# Editing a nanobody against a Myxococcota anti-sigma factor

The target is an anti-sigma factor from Myxococcota, possibly a single domain of it.

Target sequence: MKTIRHSLLAAALFALVGCGGSSYHLLGRGQAAGTDAQLQVASVAGDNRRVDLDVQHLPPPNRLGAGFETYHVWIAPAGGTPVLAGRLHYDADDRRGRLTTITPHDNFRIMVTPEPRGSSYPTGQVVLEHYVGG

Starting nanobody, numbered sequentially along the chain: EVQLVESGGGLVQPGGSLRLSCAASGSIFIIVLMAWYRQAPGKGRELVAGIGLDGWTLYADSVKGRFTISRDNAKNTLYLQMNSLRPEDTAVYYCAFYFQTKRSGKVQEYWGQGTLVTVSS

Modelled complex:
């Protein structure tokens, strides 16, 4: 009994440490007003954050403007410039976009924009945005 | 069950090169993120580089331009090409793979045992 209880307590403590993350439900704006997103932010080694973004009901990028081919995800630390954090893996049949990425920031703004394929800075309107505080 | 096996560490002189590998064995899952971390003696573990499912890469500032991360999805293998090595790159290097399950969508993290890189004249 003690061994099983101590193992369960250890598992619970491990789960609490592993549950250092947050979950947010984001709503699309502008031309993406019907879009829903689940944002999960979890602590990982080295004082980094893993960011999991799952976006549903997301229109194909070209419906938001000519020349838009992808959705880019940007992370900006407080007072900082947006830096490309990745591109959504977009499934047009399901209208679903997903990204898993890492950032060293514990306080940041995450943004999603439709973009030309090679864009290195935001040119499209922000369709999803959220502030993550540490 | 997933096992990660690192290889390619060793002793090298400053300015030299090494290529690290990390191979996953076991079940077929979607690997949504692969990363290299390192831990120098007396220091915390830090991110070196990461690579996403679509090939997007992230690098620590200290290694940009010298290290190149890559992945071979057919072999579930992660690589780190390390050029222009410096004594401050001396560390145990760990790979981490992040798997997403189809049913829950949860992301699980798995670690290798580490491979030592020593840069010393």

All structures here, and all verdicts on whether an edit strengthens, weakens or maintains binding, are computed rather than measured.

## Contacts along the target's strands

Trial 1 makes V32A in CDR1, where the binder's Val32 rests against target Thr100. The edit is predicted to be tolerated. Alanine only grazes Thr100, which suggests that valine's extra methyl groups contribute little. The starting design remains the running best.

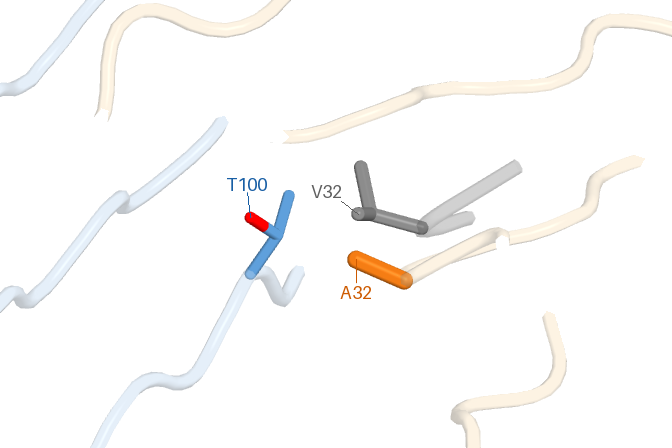
V32A beside target Thr100, with the old side chain gray, the new one orange and target residues blue. The close-ups each come from a single predicted structure, whose polar contacts are dashed; the text follows the consensus of the predictions, so the two can differ.

Trial 2 is L33S/W56V. Binder Leu33 packs against target Thr100 and Ile102, while Trp56 in CDR2 covers target Leu84, Ala85 and Gly86. Predicted affinity is far lower, and no reliable pose emerges. Shrinking both side chains probably removes too much nonpolar surface, though their effects cannot be separated.

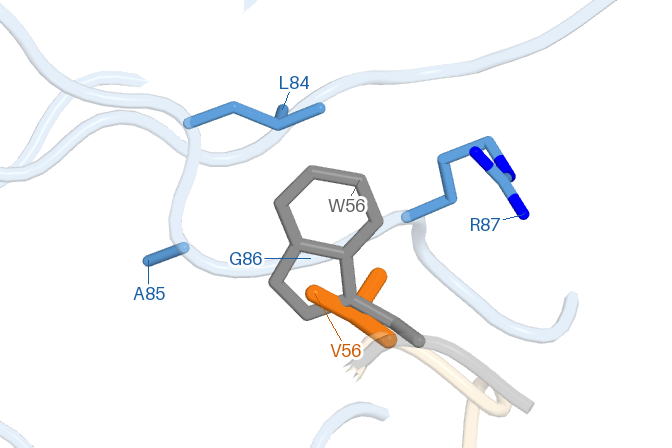
W56V laid onto the earlier pose, near target Leu84, Ala85, Gly86 and Arg87.

Trial 3, V32L/Y98Q, enlarges the binder residue touching target Thr100 and replaces CDR3's Tyr98, which lies against target Arg50. The pair is predicted to be severely damaging, with no dependable placement. An aromatic ring is a good partner for arginine, so its loss may matter, but leucine could also crowd the interface.

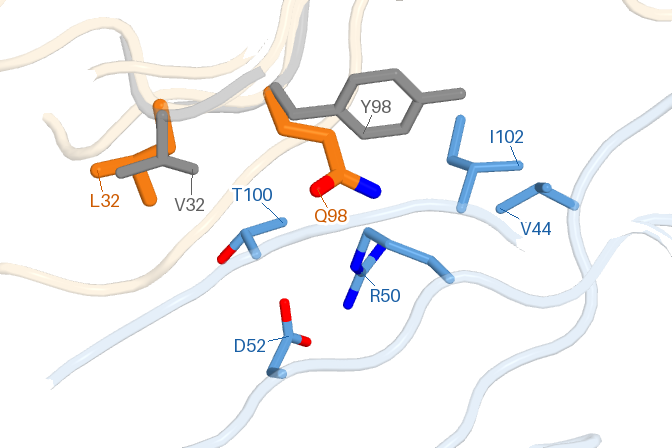
V32L/Y98Q laid onto the earlier pose, with target Val44, Arg50, Asp52, Thr100 and Ile102.

In trial 4, Y98H/V107A changes two CDR3 residues that both lean on target Arg50. This is computed to be unfavorable. His98 merely brushes target Arg50 and Ile102, and Ala107 has no stable partner. The binder shifts, its Tyr37 leaving target Ala45 and its Leu58 leaving target Ile102. Thinner packing around Arg50 may be what lets it slide.

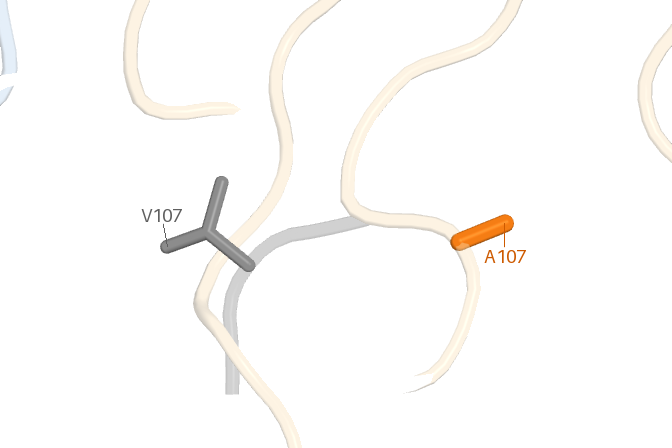
V107A, with the old binder laid onto the new pose and no target residue close enough to draw.

## CDR2 and the patch around target Arg87

Trial 5 tests D54L, replacing the binder aspartate that forms a salt bridge with target Arg87. Predicted affinity falls sharply, and the complex cannot be modelled with confidence. Leucine offers neither charge nor side-chain hydrogen bonds, so it is probably a poor neighbor for this polar patch.

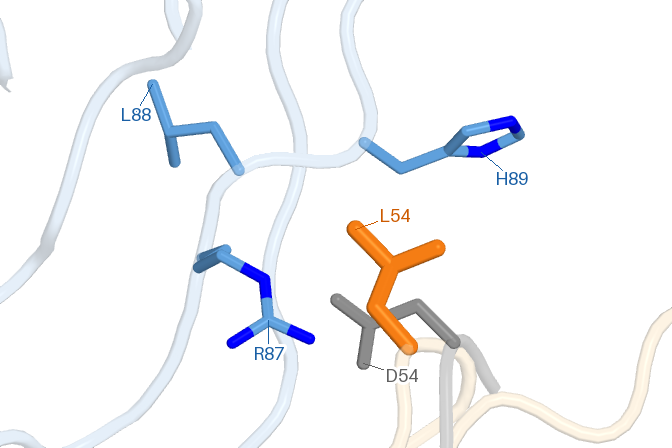
D54L near target Arg87, Leu88 and His89.

Trial 6, D54S/W56I, alters the same salt bridge along with the tryptophan over target Leu84, Ala85 and Gly86. Predicted affinity is about unchanged, and the running best stays. Binder Ser54 sits against target Arg87, and Ile56 covers the same stretch as the tryptophan. Apparently neither the charge nor the large ring is essential.

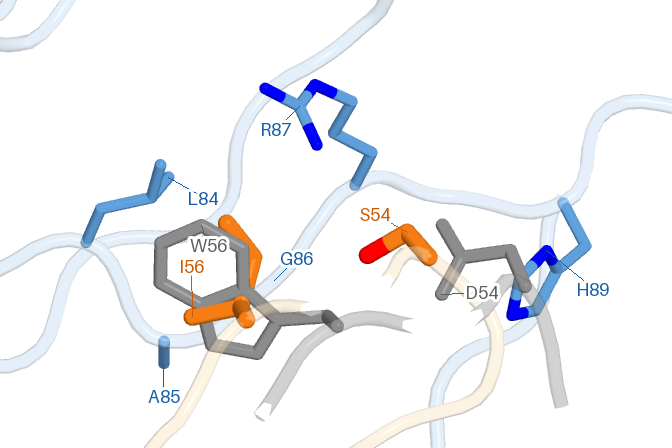
D54S/W56I with target Leu84, Ala85, Gly86, Arg87 and His89.

Trial 7 combines A35S/D54N. Binder Ala35 has no lasting target contact, and Asp54 pairs with target Arg87. The combination is predicted to be tolerated and is not kept. Ser35 also finds no partner, while Asn54 hydrogen-bonds to the backbone of target Arg87 and Leu88. Those bonds may make up for the salt bridge, again pointing to polarity over charge.

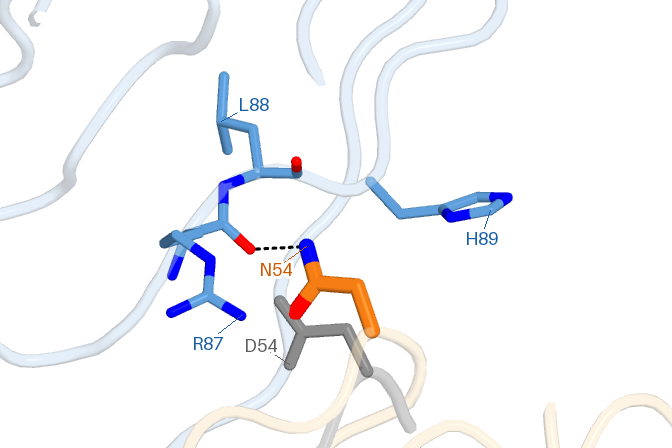
D54N beside target Arg87, Leu88 and His89.

## The surface around target Ile102 and Arg50

Trial 8 makes L33I, swapping the binder leucine on target Thr100 and Ile102 for its isomer. The edit is computed to be highly unfavorable, leaving no trustworthy pose. Size and hydrophobicity hardly change, so shape is the likely cause: isoleucine branches closer to the backbone and may not fit the same space.

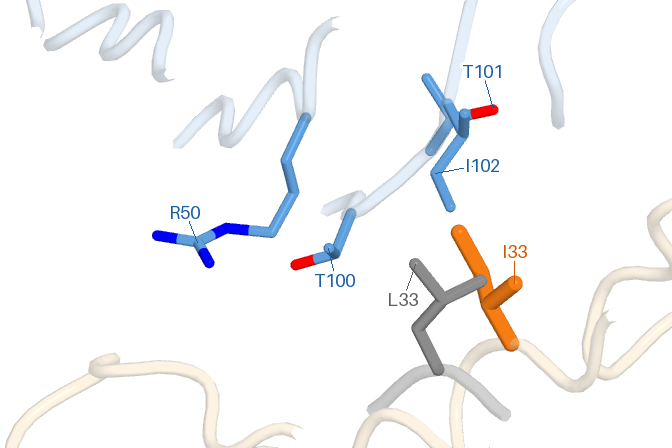
L33I with target Arg50, Thr100, Thr101 and Ile102.

Trial 9 is L58K/Y98K. Binder Leu58 in CDR2 touches target Ile102, and Tyr98 touches target Arg50. Predicted affinity is much lower, with no convincing pose. One lysine would put charge against a hydrophobic residue and the other would approach a like charge, so either could be responsible.

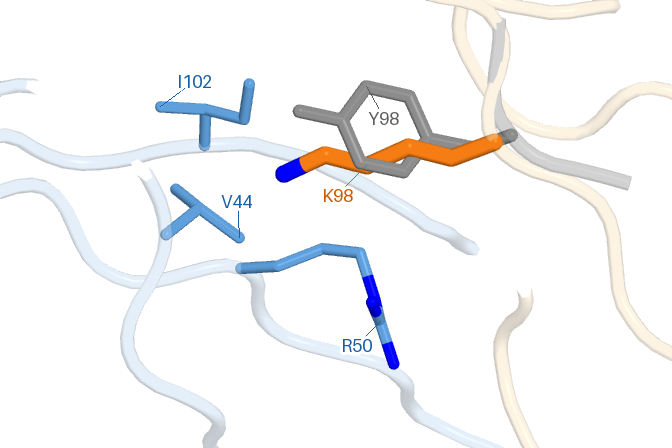
Y98K laid onto the earlier pose, near target Val44, Arg50 and Ile102.

Trial 10, Y98E/Q100E, replaces the binder tyrosine on target Arg50 and a CDR3 glutamine that just reaches target Arg98. It is predicted to be very damaging, and the binder's placement is uncertain. Opposite charge is evidently not enough near these arginines. Every variant lacking Tyr98 has fared worse, hinting that its ring matters, although each carried a second edit.

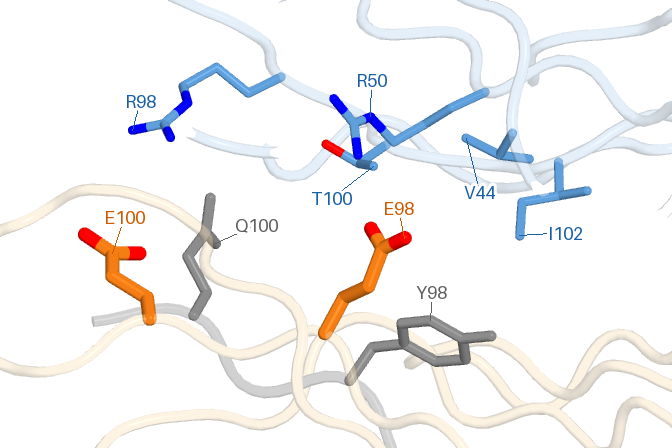
Y98E/Q100E with target Val44, Arg50, Arg98, Thr100 and Ile102.

## The CDR loops and the target's Arg96 to Thr103 strand

Trial 11 introduces T101R at a CDR3 threonine with no consistent target contact. Predicted affinity is higher, and this becomes the running best. Binder Arg101 itself only skims target Arg98, but the backbone of neighboring Lys102 now hydrogen-bonds to that residue. Binder Trp56 also gains a bond to the backbone of target Leu84. The benefit may be indirect, through how the loop sits.

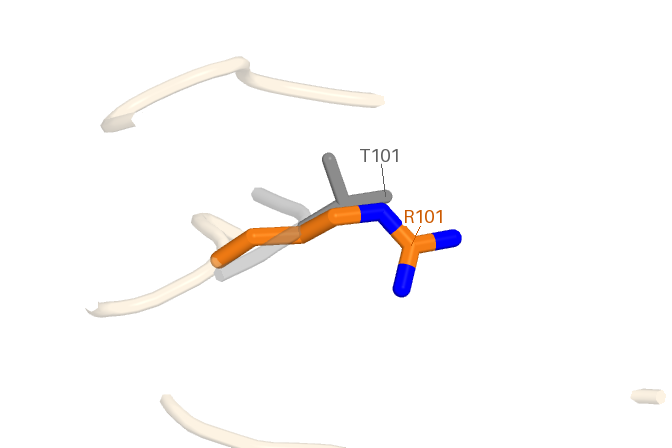
T101R, with no target residue near enough to draw.

Trial 12, D54L/L58F, changes the binder's contacts with target Arg87 and Ile102. The result is computed to be strongly unfavorable. Leu54 packs against target Arg87 and His89 without a salt bridge, Phe58 stays on Ile102, and binder Trp56 loses touch with target Thr101. Leucine at 54 was already costly alone in trial 5, making it the likelier cause.

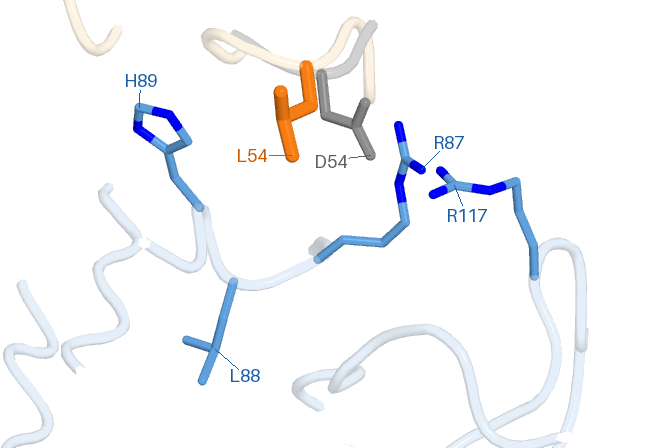
D54L with target Arg87, Leu88, His89 and Arg117.

Trial 13 pairs L33F/E109D. Binder Leu33 sits on target Thr100 and Ile102, and CDR3's Glu109 lightly touches target Val44. Predicted affinity drops steeply. Phe33 adds a contact with target Thr101 and Asp109 forms a salt bridge with target Arg50, but the binder moves. Its framework residues Tyr37, Arg45 and Leu47 lose contacts with target Ala45, Gly46 and Asn48, respectively. The bulkier ring may force that shift, though the aspartate could contribute.

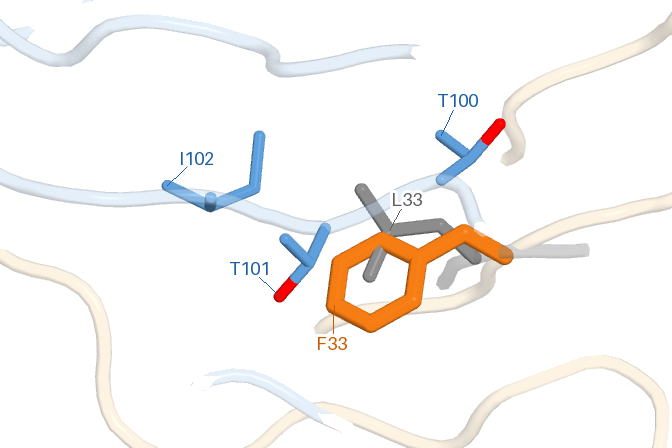
L33F against target Thr100, Thr101 and Ile102.

Trial 14 makes G52N/W56I in CDR2. Binder Gly52 has no steady partner, while Trp56 spans target Leu84 to Gly86 and Thr101 and hydrogen-bonds to the Leu84 backbone. The pair is predicted to be highly advantageous, and both edits enter the running best.

Binder Asn52 hydrogen-bonds to target Thr101 and the backbone of Ala85, and Ile56 keeps the packing on Leu84 and Ala85. Binder Asp54 gains a bond to target His89, although framework Arg45 loses its contacts with target Ala45 and Gly46. The smaller isoleucine may leave room for asparagine to link the two target strands, but neither edit was tested alone.

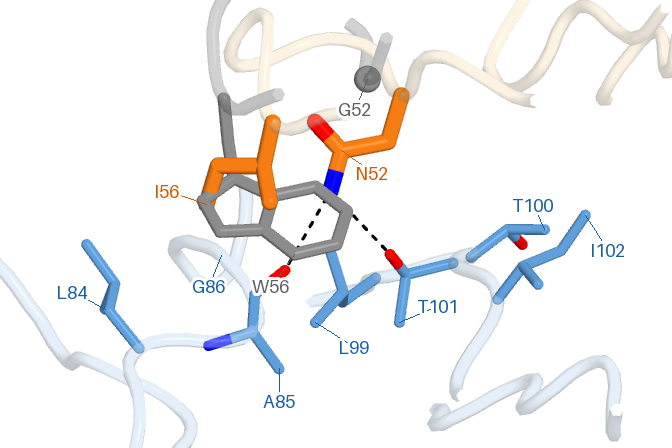
G52N/W56I with target Leu84 to Gly86 and Leu99 to Ile102.

Trial 15 tries D54S alone. Binder Asp54 now packs on target Gly86, forms a salt bridge with Arg87, and hydrogen-bonds to His89 and the Arg87 backbone. Predicted affinity holds roughly level, so the running best keeps aspartate. Serine retains the Gly86 contact and the backbone bond, which suggests that a small polar group is sufficient.

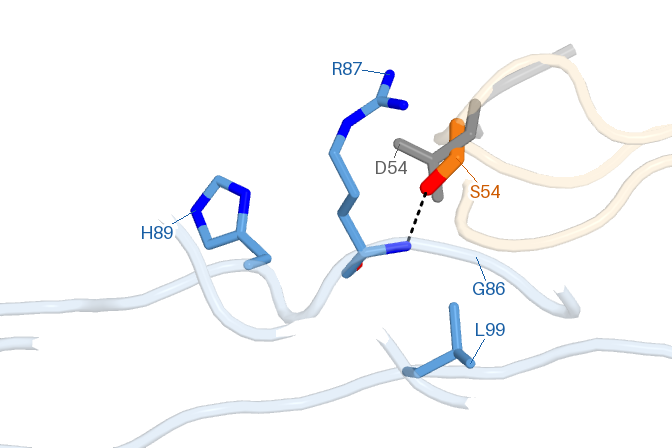
D54S near target Gly86, Arg87, His89 and Leu99.

## CDR3 beside target Arg96 and Arg98

Trial 16 is Q100D/G105Y. Binder Gln100 packs against target Arg98, and Gly105 grazes target Arg96 and Arg98. The edits are predicted to be tolerated and are not carried forward. Asp100 forms a salt bridge with Arg98, Tyr105 reaches target Gln38 and Asp54, and binder Glu109 pairs with target Arg50. However, the backbones of binder Lys102 and Arg103 lose their bonds to target Arg98 and Arg96, so gains and losses may cancel.

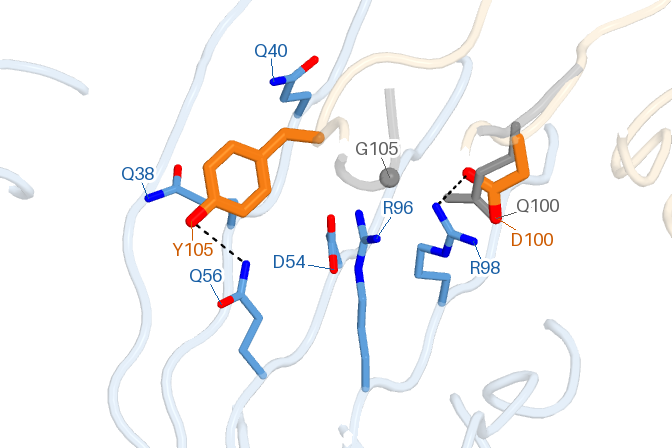
Q100D/G105Y, with the old binder laid onto the new pose, near target Gln38, Asp54, Arg96 and Arg98.

Trial 17 applies L53V/R103G. Binder Leu53 in CDR2 rests on target His89, and the backbone of Arg103 hydrogen-bonds to target Arg96. This is computed to be very unfavorable. Val53 still meets His89, but Gly103 disengages, and binder Lys102 and Ser104 lose their backbone bonds to target Arg98 and Arg96. Glycine may leave the loop too flexible to hold that edge, though the valine cannot be cleared.

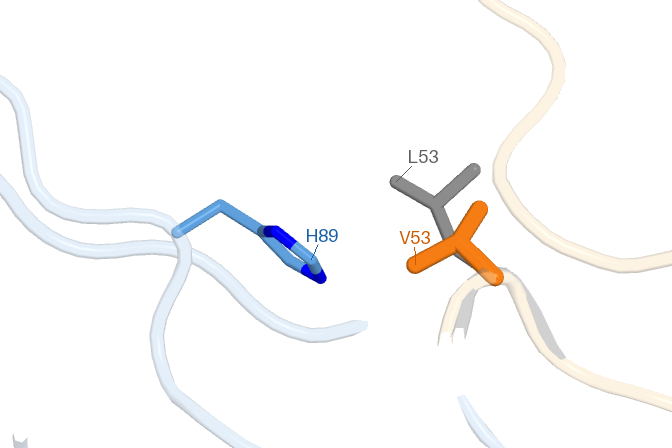
L53V beside target His89, with the old binder laid onto the new pose.

Trial 18, V32A/Q100W, replaces the binder valine on target Thr100 and the glutamine on target Arg98. Predicted affinity rises, giving a new running best. Ala32 hardly touches Thr100, whereas Trp100 spreads over target His89, Arg98, Leu99 and Thr100 and hydrogen-bonds to Thr100. CDR3's backbone bonds to Arg96 and Arg98 rearrange. Since V32A alone made little difference in trial 1, the broad indole ring probably drives the gain, perhaps using room the alanine leaves.

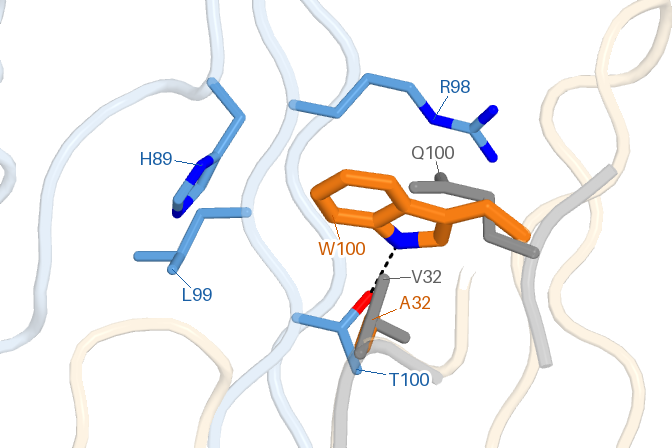
V32A/Q100W with target His89, Arg98, Leu99 and Thr100.

## The whole interface

The best design overall comes from trial 18 and carries V32A/G52N/W56I/Q100W/T101R. Its predicted affinity is far higher than that of the start, and its interface is modelled with confidence.

Final sequence: EVQLVESGGGLVQPGGSLRLSCAASGSIFIIALMAWYRQAPGKGRELVAGINLDGITLYADSVKGRFTISRDNAKNTLYLQMNSLRPEDTAVYYCAFYFWRKRSGKVQEYWGQGTLVTVSS

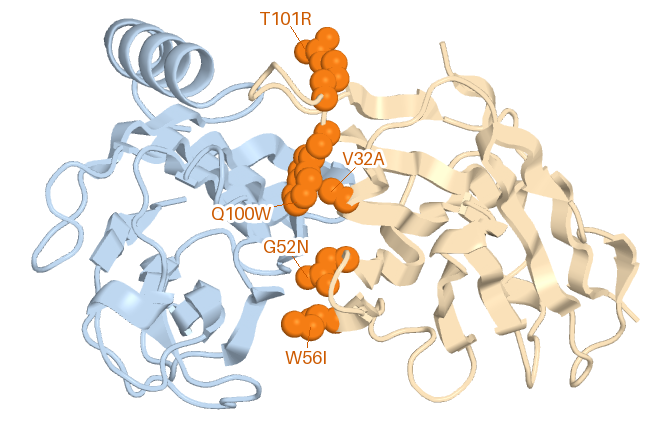
The final complex, with the target pale blue, the binder pale orange and side chains that differ from the start as orange spheres.

The predictions favor a binder with closely fitted nonpolar side chains on the target's strands. Binder Leu33 belongs over target Thr100 and Ile102, with Leu58 alongside and Tyr98 against target Arg50. Framework Tyr37 and Leu47 extend the contact to target Ala45 and Asn48.

In CDR2, they favor Asn52 bonding to target Ala85 and Thr101, together with Ile56 on target Leu84 and Ala85. Binder position 54 needs a small polar side chain near target Arg87, and aspartate, serine and asparagine all appear to serve. In CDR3, they favor Trp100, Arg101 and a backbone that stays bonded to target Arg96 and Arg98.

The clearest edits to avoid are isoleucine at binder position 33 and leucine at 54. Other changes to Leu33, replacement of Tyr98 or Leu58, and glycine at 103 also look risky, though that evidence comes from paired edits. New salt bridges to the target's arginines are no shortcut, since the variants in trials 13 and 16 made them without any gain in predicted affinity.